The surface this nanobody covers is a mostly helical patch on a CARD domain-containing protein from Rhabditidae, where small hydrophobic side chains lie among charged ones. Every complex described here is a computed model, and every binding outcome is a prediction rather than a measurement.

Target: MAVSCSQAVADIRATQAQHLDSLRPTLHGLNIKDIVPILVARNVLKSYEMGAVYSKDSIEAQVDVLIALLKTKSHWIGPLTDALIRNGQAPVAKKLLELQANA

Starting binder: QVQLVQSGGGLVQAGGSLRLSCAASVRLSDIAAMGWYRQAPGKQRELVADINFIGIPEYADSGKGRFTISRDNAKNTVYLQMNRLKPEDTAVYYCHALALSAKLGDAWGQGTQVTVSS

Structure prediction before any mutation:
């Protein structure tokens, strides 16, 4: 940590973005209306970003927009982990926490 | 790979304005977020502004109210308009883009010096 304490926000987003693509199948299997409000409440997404997700006509498109938005954030792992646990996806949440700890 | 070509920058007196441009080798619709970071000597690279694929900008406090980020999808180009420049805005400004595709990853521009004299 001390040796690499200068990692830029851009580098954090790029590193974390790879994990988001792996979540697509899990997010397809959930009701994202149970996920997205948690992300707004935890200040990961803004209200109008939630609107952008919900404006899409299909679950696939909504998940695509959600993933694309999260790729632009640096602080999504904790809040998404909480949302996943609340939605019966503890094994996926544990995997994300392990990826964060090993980063 | 996304390639970014920057233009603009230079020397300006305090109170002046500059516009930075950054052209991407892919359509902006394939980019999750694009914008500028800056690095002053001896400091870490810090966010200045970016704009995401739905057009929502974010600004660092240091430039809020003075800087405006915008995009031109037809030219695959993002602009940073910097007004009321101060000597502390002196830095190398780097364009950055994070592609939507994990295969493309992210990219940095070559850097543009901005120097604000008092």
């Amino acid at each position: 940590m001390a040796v690499s304490c200068s990692q830029a926000v851009a580098d954090i987003r790029a590193t974390q973005a790879q994990h988001l693509d792996s979540l697509r199948p899990t997010l397809h299997g959930l009701n994202i209306k149970d996920i997205v409000p948690i992300l707004v409440a935890r200040n990961v997404l803004k209200s109008y970003e939630m609107g952008a997700v919900y404006s899409k006509d299909s679950i696939e498109a909504q998940v695509d927009v959600l993933i694309a938005l999260l790729k632009t954030k640096s602080h999504w792992i904790g809040p998404l982990t909480d949302a996943l646990i609340r939605n019966g996806q503890a094994p996926v949440a544990k995997k994300l926490l392990e990826l964060q700890a090993n980063a | 790979q996304v390639q970014l070509v920057q233009s603009g920058g230079g020397l300006v007196q305090a109170g002046g304005s500059l516009r930075l441009s950054c052209a991407a080798s892919v359509r902006l619709s394939d980019i999750a977020a694009m914008g500028w970071y800056r690095q002053a000597p001896g400091k870490q690279r810090e966010l200045v502004a970016d704009i995401n694929f739905i057009g929502i900008p974010e600004y660092a406090d240091s430039g809020k109210g003075r800087f405006t980020i915008s995009r031109d999808n037809a030219k695959n180009t993002v602009y940073l308009q910097m007004n009321r420049l101060k000597p502390e805005d002196t830095a190398v400004y780097y364009c950055h883009a994070l592609a939507l595709s994990a295969k493309l990853g992210d990219a940095w521009g070559q850097g543009t010096q901005v120097t604000v004299s008092s």

Numbering runs sequentially along each chain, not by an antibody scheme. Each trial mutates the best design so far and is compared with it.

Binder D50 in CDR2 forms a salt bridge with target R13, while its neighbours N52 and E58 only graze the target. Do D50T, N52D and E58Q together compromise binding?

Prediction: Yes, severely, and no reliable pose emerges. Losing the salt bridge is a plausible cause, though three simultaneous mutations leave the blame uncertain.

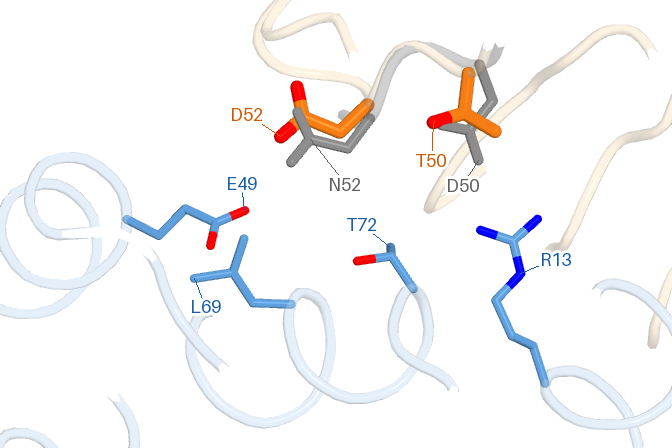
N52D and D50T on the earlier pose near target R13, E49, L69 and T72, with old side chains gray, new ones orange and target residues blue. Throughout, dashed lines are the polar contacts of just the one model drawn; the text follows the consensus of the predictions, so the two can differ.

In CDR3, L100 rests against target A68, and its backbone hydrogen-bonds to target K71. Is L100F good or bad for binding?

Prediction: Bad. The model cannot place the binder with confidence, perhaps because a rigid ring fits poorly against this helix.

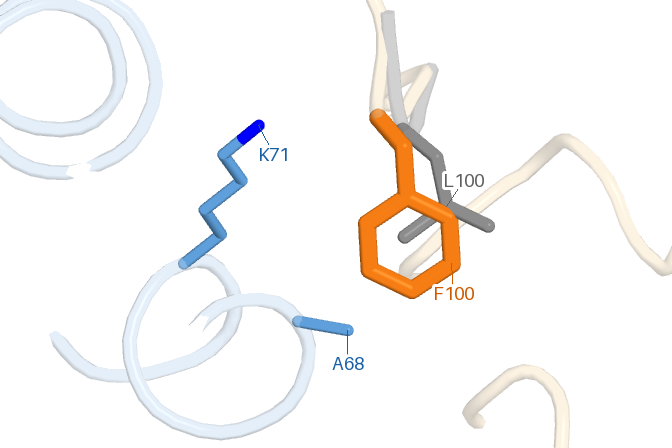
L100F on the earlier pose, beside target A68 and K71.

Binder E58 just brushes target K46. Is the effect of E58W on affinity positive, negative or null?

Prediction: Strongly negative, with no dependable pose. So faint a contact hardly explains this, although the lost negative charge or the added bulk may matter.

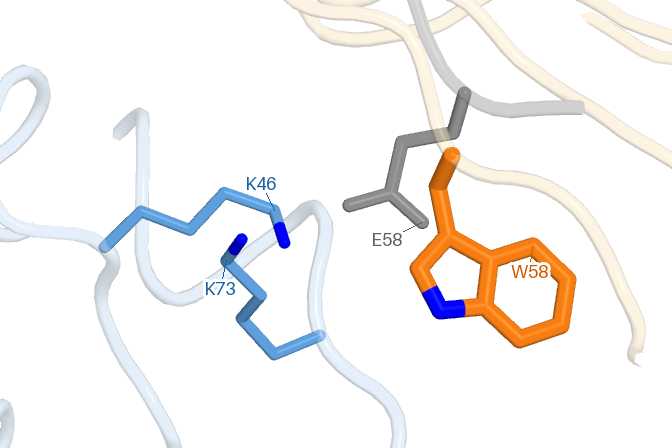
E58W with target K46 and K73.

Binder D50 pairs with target R13. With D50Q alone, would the binder hold on more firmly?

Prediction: No, far less firmly, and the pose becomes uncertain. Glutamine can hydrogen-bond but carries no charge, which suggests that the arginine needs an acidic partner.

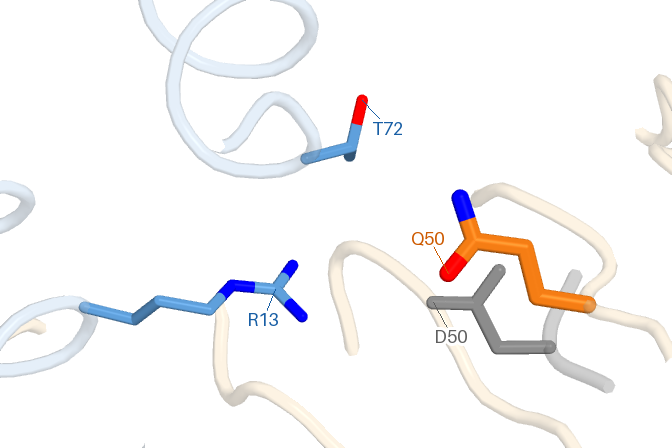
D50Q with target R13 and T72.

Back at binder L100, which touches target A68 and K71, what does L100R do to binding?

Prediction: It enhances binding, and the mutation is kept. Arginine preserves both contacts, while binder I54 now meets target A52 and binder A102 meets target D21. A flexible, unbranched side chain may let the loops settle more closely.

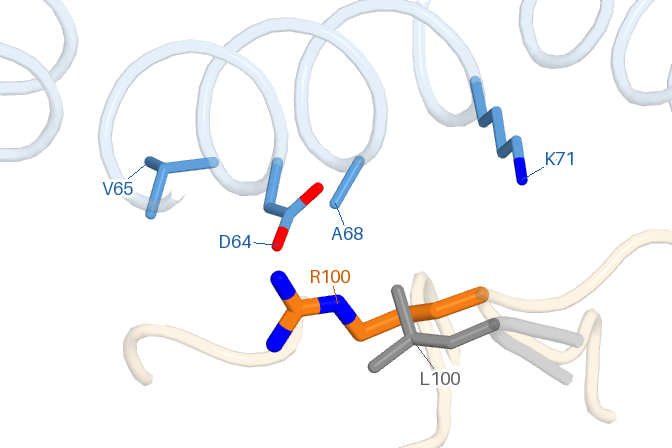
L100R with target D64, V65, A68 and K71.

Binder A33 in CDR1 touches target T72, I54 lies against target E49, A52 and L69, and R100 contacts target A68 and K71. Do A33M, I54V and R100Q compromise binding?

Prediction: No, they improve it, and all three carry forward. M33 stays on T72, V54 trades A52 for target Y48, and Q100 keeps only the backbone bond to K71. Binder N52 gains a hydrogen bond to T72, which may help, but no single mutation can be credited.

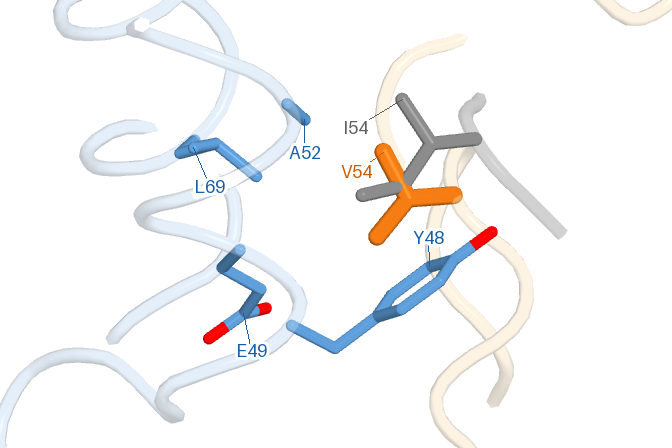
I54V with target Y48, E49, A52 and L69.

Binder N52 now hydrogen-bonds to target E49 and T72, L98 leans on target R13 and A14, and S101 skims target D21 and K71. Are N52S, L98Q and S101E good or bad for binding?

Prediction: Very bad, leaving no trustworthy pose. Serine may be too short to bridge both partners, and glutamine may be too polar for the leucine's seat, but the effects cannot be separated.

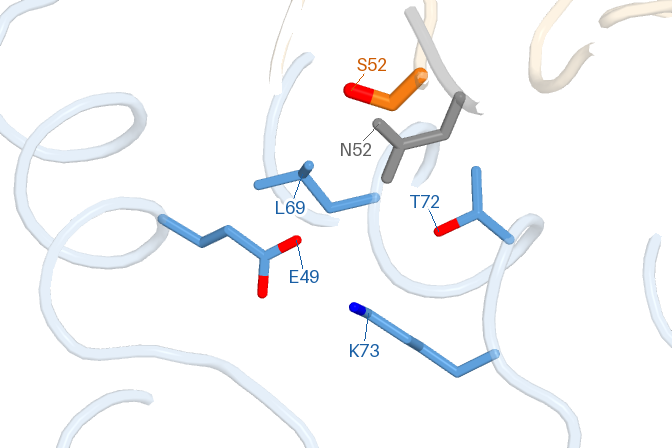
N52S with target E49, L69, T72 and K73.

In CDR2, I56 sits against target K46 and E49. Is the effect of I56T positive, negative or null?

Prediction: Positive, so T56 stays. It still touches K46 and adds hydrogen bonds to target Y48 and E49, suggesting that a hydroxyl suits this polar edge better than pure hydrocarbon. Elsewhere, binder Y37 gains a bond to the backbone of target A10, and V54 loses Y48.

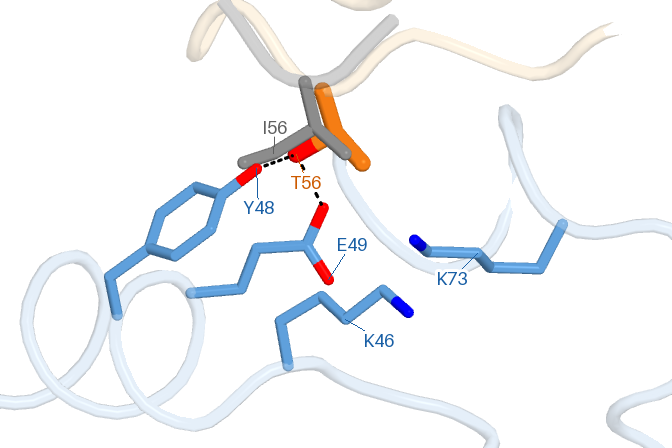
I56T with target K46, Y48, E49 and K73.

Binder N52 bonds to target E49 and T72, F53 covers target A68 and L69, and L98 meets target R13 and A14. Would N52S, F53Y and L98W give a firmer hold?

Prediction: No, a much weaker one, with no convincing pose. The shortened residue 52, a hydroxyl on a hydrophobic patch, or crowding by tryptophan could each be responsible.

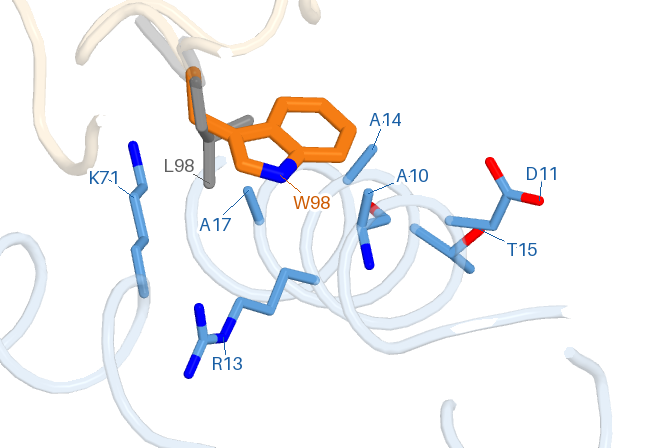
L98W on the earlier pose, with target A10, R13, A14, A17 and K71 among its surroundings.

Binder G55 and E58 have no lasting target contact, while Q100 bonds through its backbone to target K71. What do G55S, E58K and Q100Y do to binding?

Prediction: They impair it greatly, and the binder finds no clear placement. Both the ring at 100 and the loss of E58 echo earlier setbacks, though neither is isolated here.

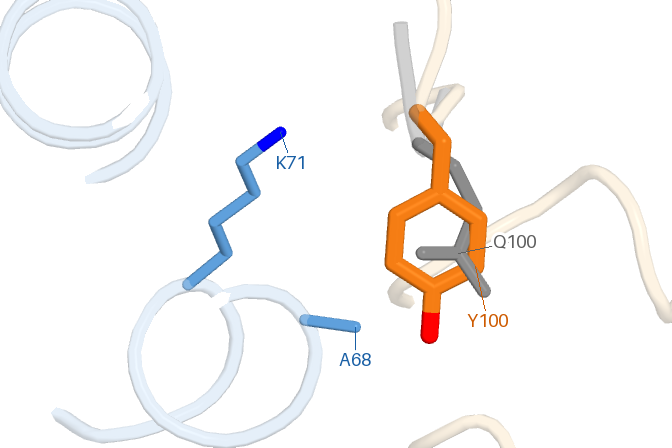
Q100Y on the earlier pose, beside target A68 and K71.

Neither G55 nor P57 in the binder steadily touches the target, and S101 only grazes target D21. Do G55S, P57R and S101D compromise binding?

Prediction: No, they improve it, and all three are retained. S55 and R57 make no steady contact either, and D101 sits near the like-charged D21. Binder A102 gains target A17, but Y37 loses its bond to A10 and V54 loses L69. These contacts do not explain the gain; a change in loop shape is one possibility.

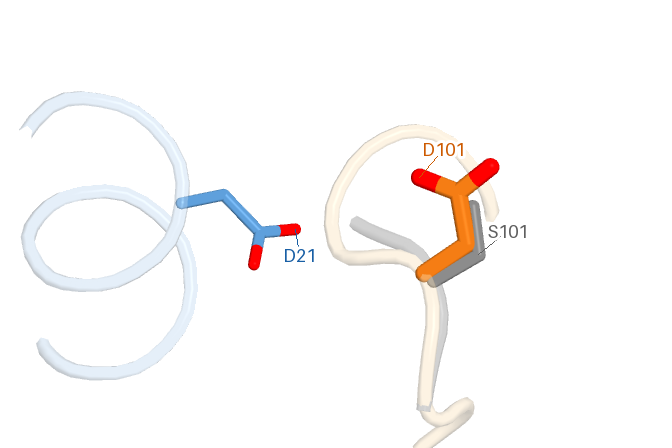
S101D beside target D21.

Binder F53 covers target A68, L69 and T72. Binder T56 touches target K46 and bonds to Y48 and E49, and binder D101 lies near target D21. Are F53I, T56S and D101S good or bad?

Prediction: Very bad. S56 hydrogen-bonds to all three of its partners, the like-charge pairing disappears, and binder E58 forms a salt bridge with K46. However, I53 barely reaches A68, and binder L98 and A102 lose target R13 and A17 respectively. Lost packing probably outweighs the polar gains.

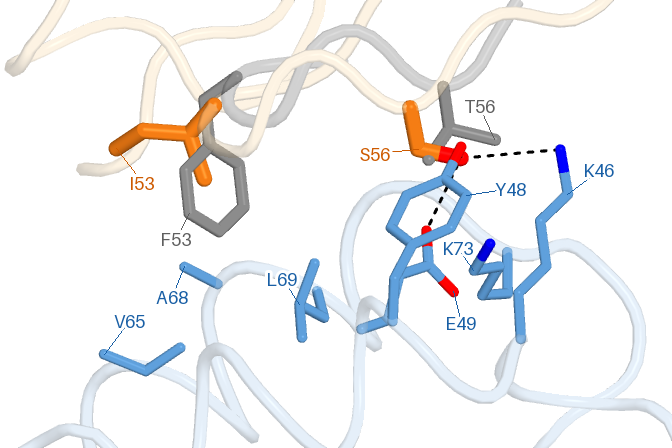
T56S and F53I with target K46, Y48, E49, A68 and L69.

Binder T56 nestles among target K46, Y48 and E49, bonding to the latter two. Is the effect of T56G positive, negative or null?

Prediction: Negative. Glycine merely brushes Y48, and a new salt bridge from binder E58 to K46 apparently cannot replace the threonine's packing and hydrogen bonds.

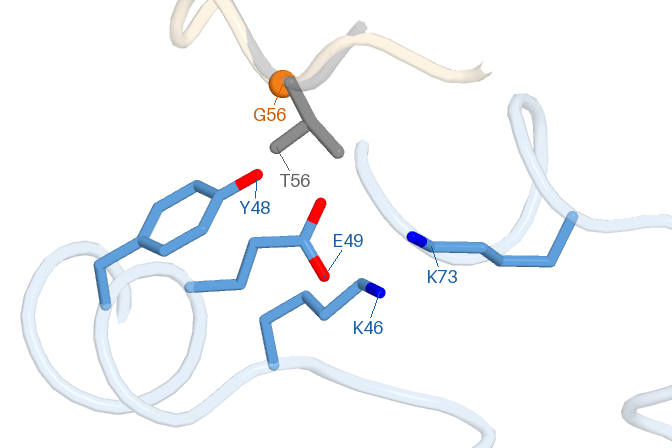
T56G with target K46, Y48, E49 and K73.

Binder N52 bonds to target E49 and T72, Q100 bonds to target K71, and D106 sits near the like-charged target D11. Would N52I, Q100Y and D106N tighten the grip?

Prediction: No, they loosen it greatly, and the binder adopts a different pose. I52 lands on the target's L97 and Q100, Y100 on target K94 and L97, and N106 bonds to target D82. Losing the polar bonds at 52 or adding a ring at 100 may destabilize the original arrangement.

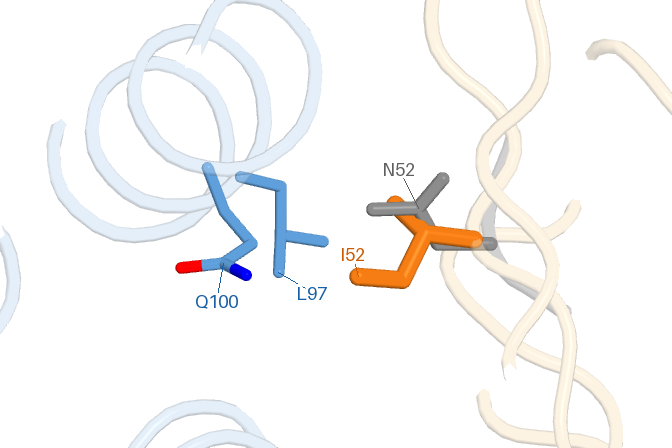
N52I with the old binder laid onto the new pose, near the target's L97 and Q100.

Binder N52 and T56 supply hydrogen bonds around target E49, and L98 rests on target R13, A14 and K71. What do N52Y, T56I and L98A do to binding?

Prediction: They impair it severely, and no pose is reliable. Disrupting those bonds while shrinking a hydrophobic contact probably removes support from both CDR2 and CDR3.

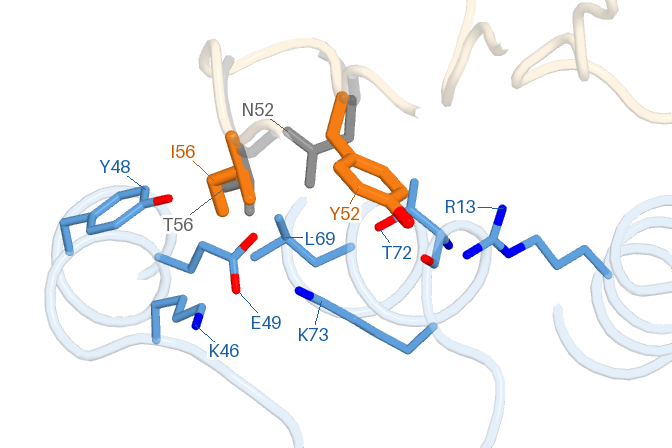
N52Y and T56I on the earlier pose, with target K46, Y48, E49 and T72 among the residues drawn.

Binder F53 spreads across target A68, L69 and T72. Does F53I alone compromise binding?

Prediction: Yes, greatly. Isoleucine keeps only A68, although binder V54 regains L69. Hydrophobicity alone seems insufficient, with the broad ring needed to span the patch. This mutation could also account for the earlier setback that included it.

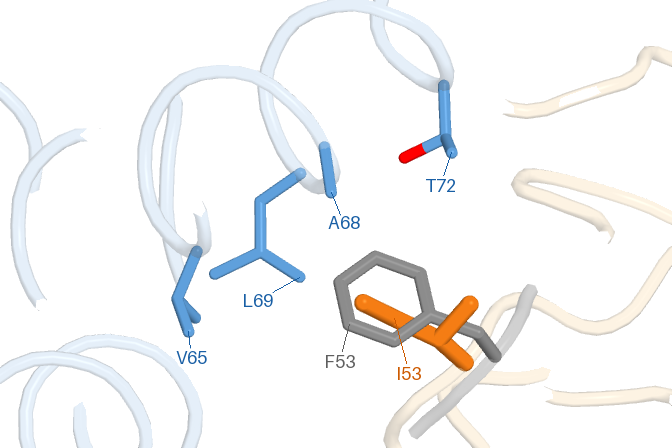
F53I with target V65, A68, L69 and T72.

The best design overall carries A33M, I54V, G55S, I56T, P57R, L100Q and S101D. It has a confidently modelled interface and is predicted to bind far better than the starting binder.

Final binder: QVQLVQSGGGLVQAGGSLRLSCAASVRLSDIAMMGWYRQAPGKQRELVADINFVSTREYADSGKGRFTISRDNAKNTVYLQMNRLKPEDTAVYYCHALAQDAKLGDAWGQGTQVTVSS

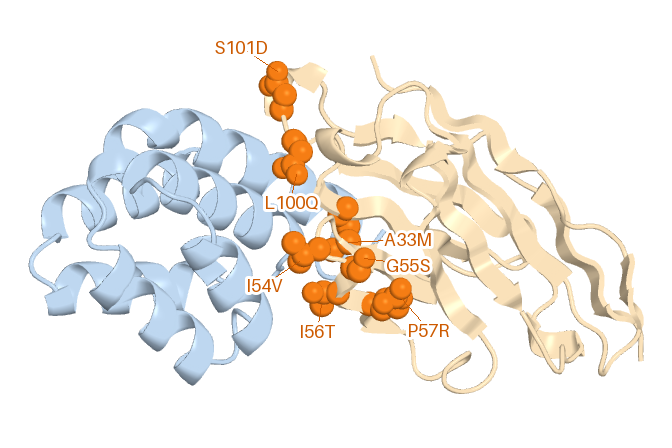
The final complex, with the target pale blue, the binder pale orange and side chains that differ from the start as orange spheres.

For this target, the predictions favor an acidic residue at binder position 50 facing target R13, phenylalanine at 53 across target A68, L69 and T72, and threonine at 56 bonding to target Y48 and E49. Binder position 100 holds target K71 through its backbone and does well with flexible arginine or glutamine. Binder N52, bridging target E49 and T72, and L98, on target R13, A14 and K71, also look worth keeping, though they were only mutated in combinations. Binder Y37, H96 and W108 surround target A10 but remain untested.

The predictions argue against neutralizing D50, swapping the ring at 53 for isoleucine, stripping the side chain from 56, or placing an aromatic residue at 100. They also favor leaving E58 alone, since every variant that replaced it fared much worse despite its scant contact with the target.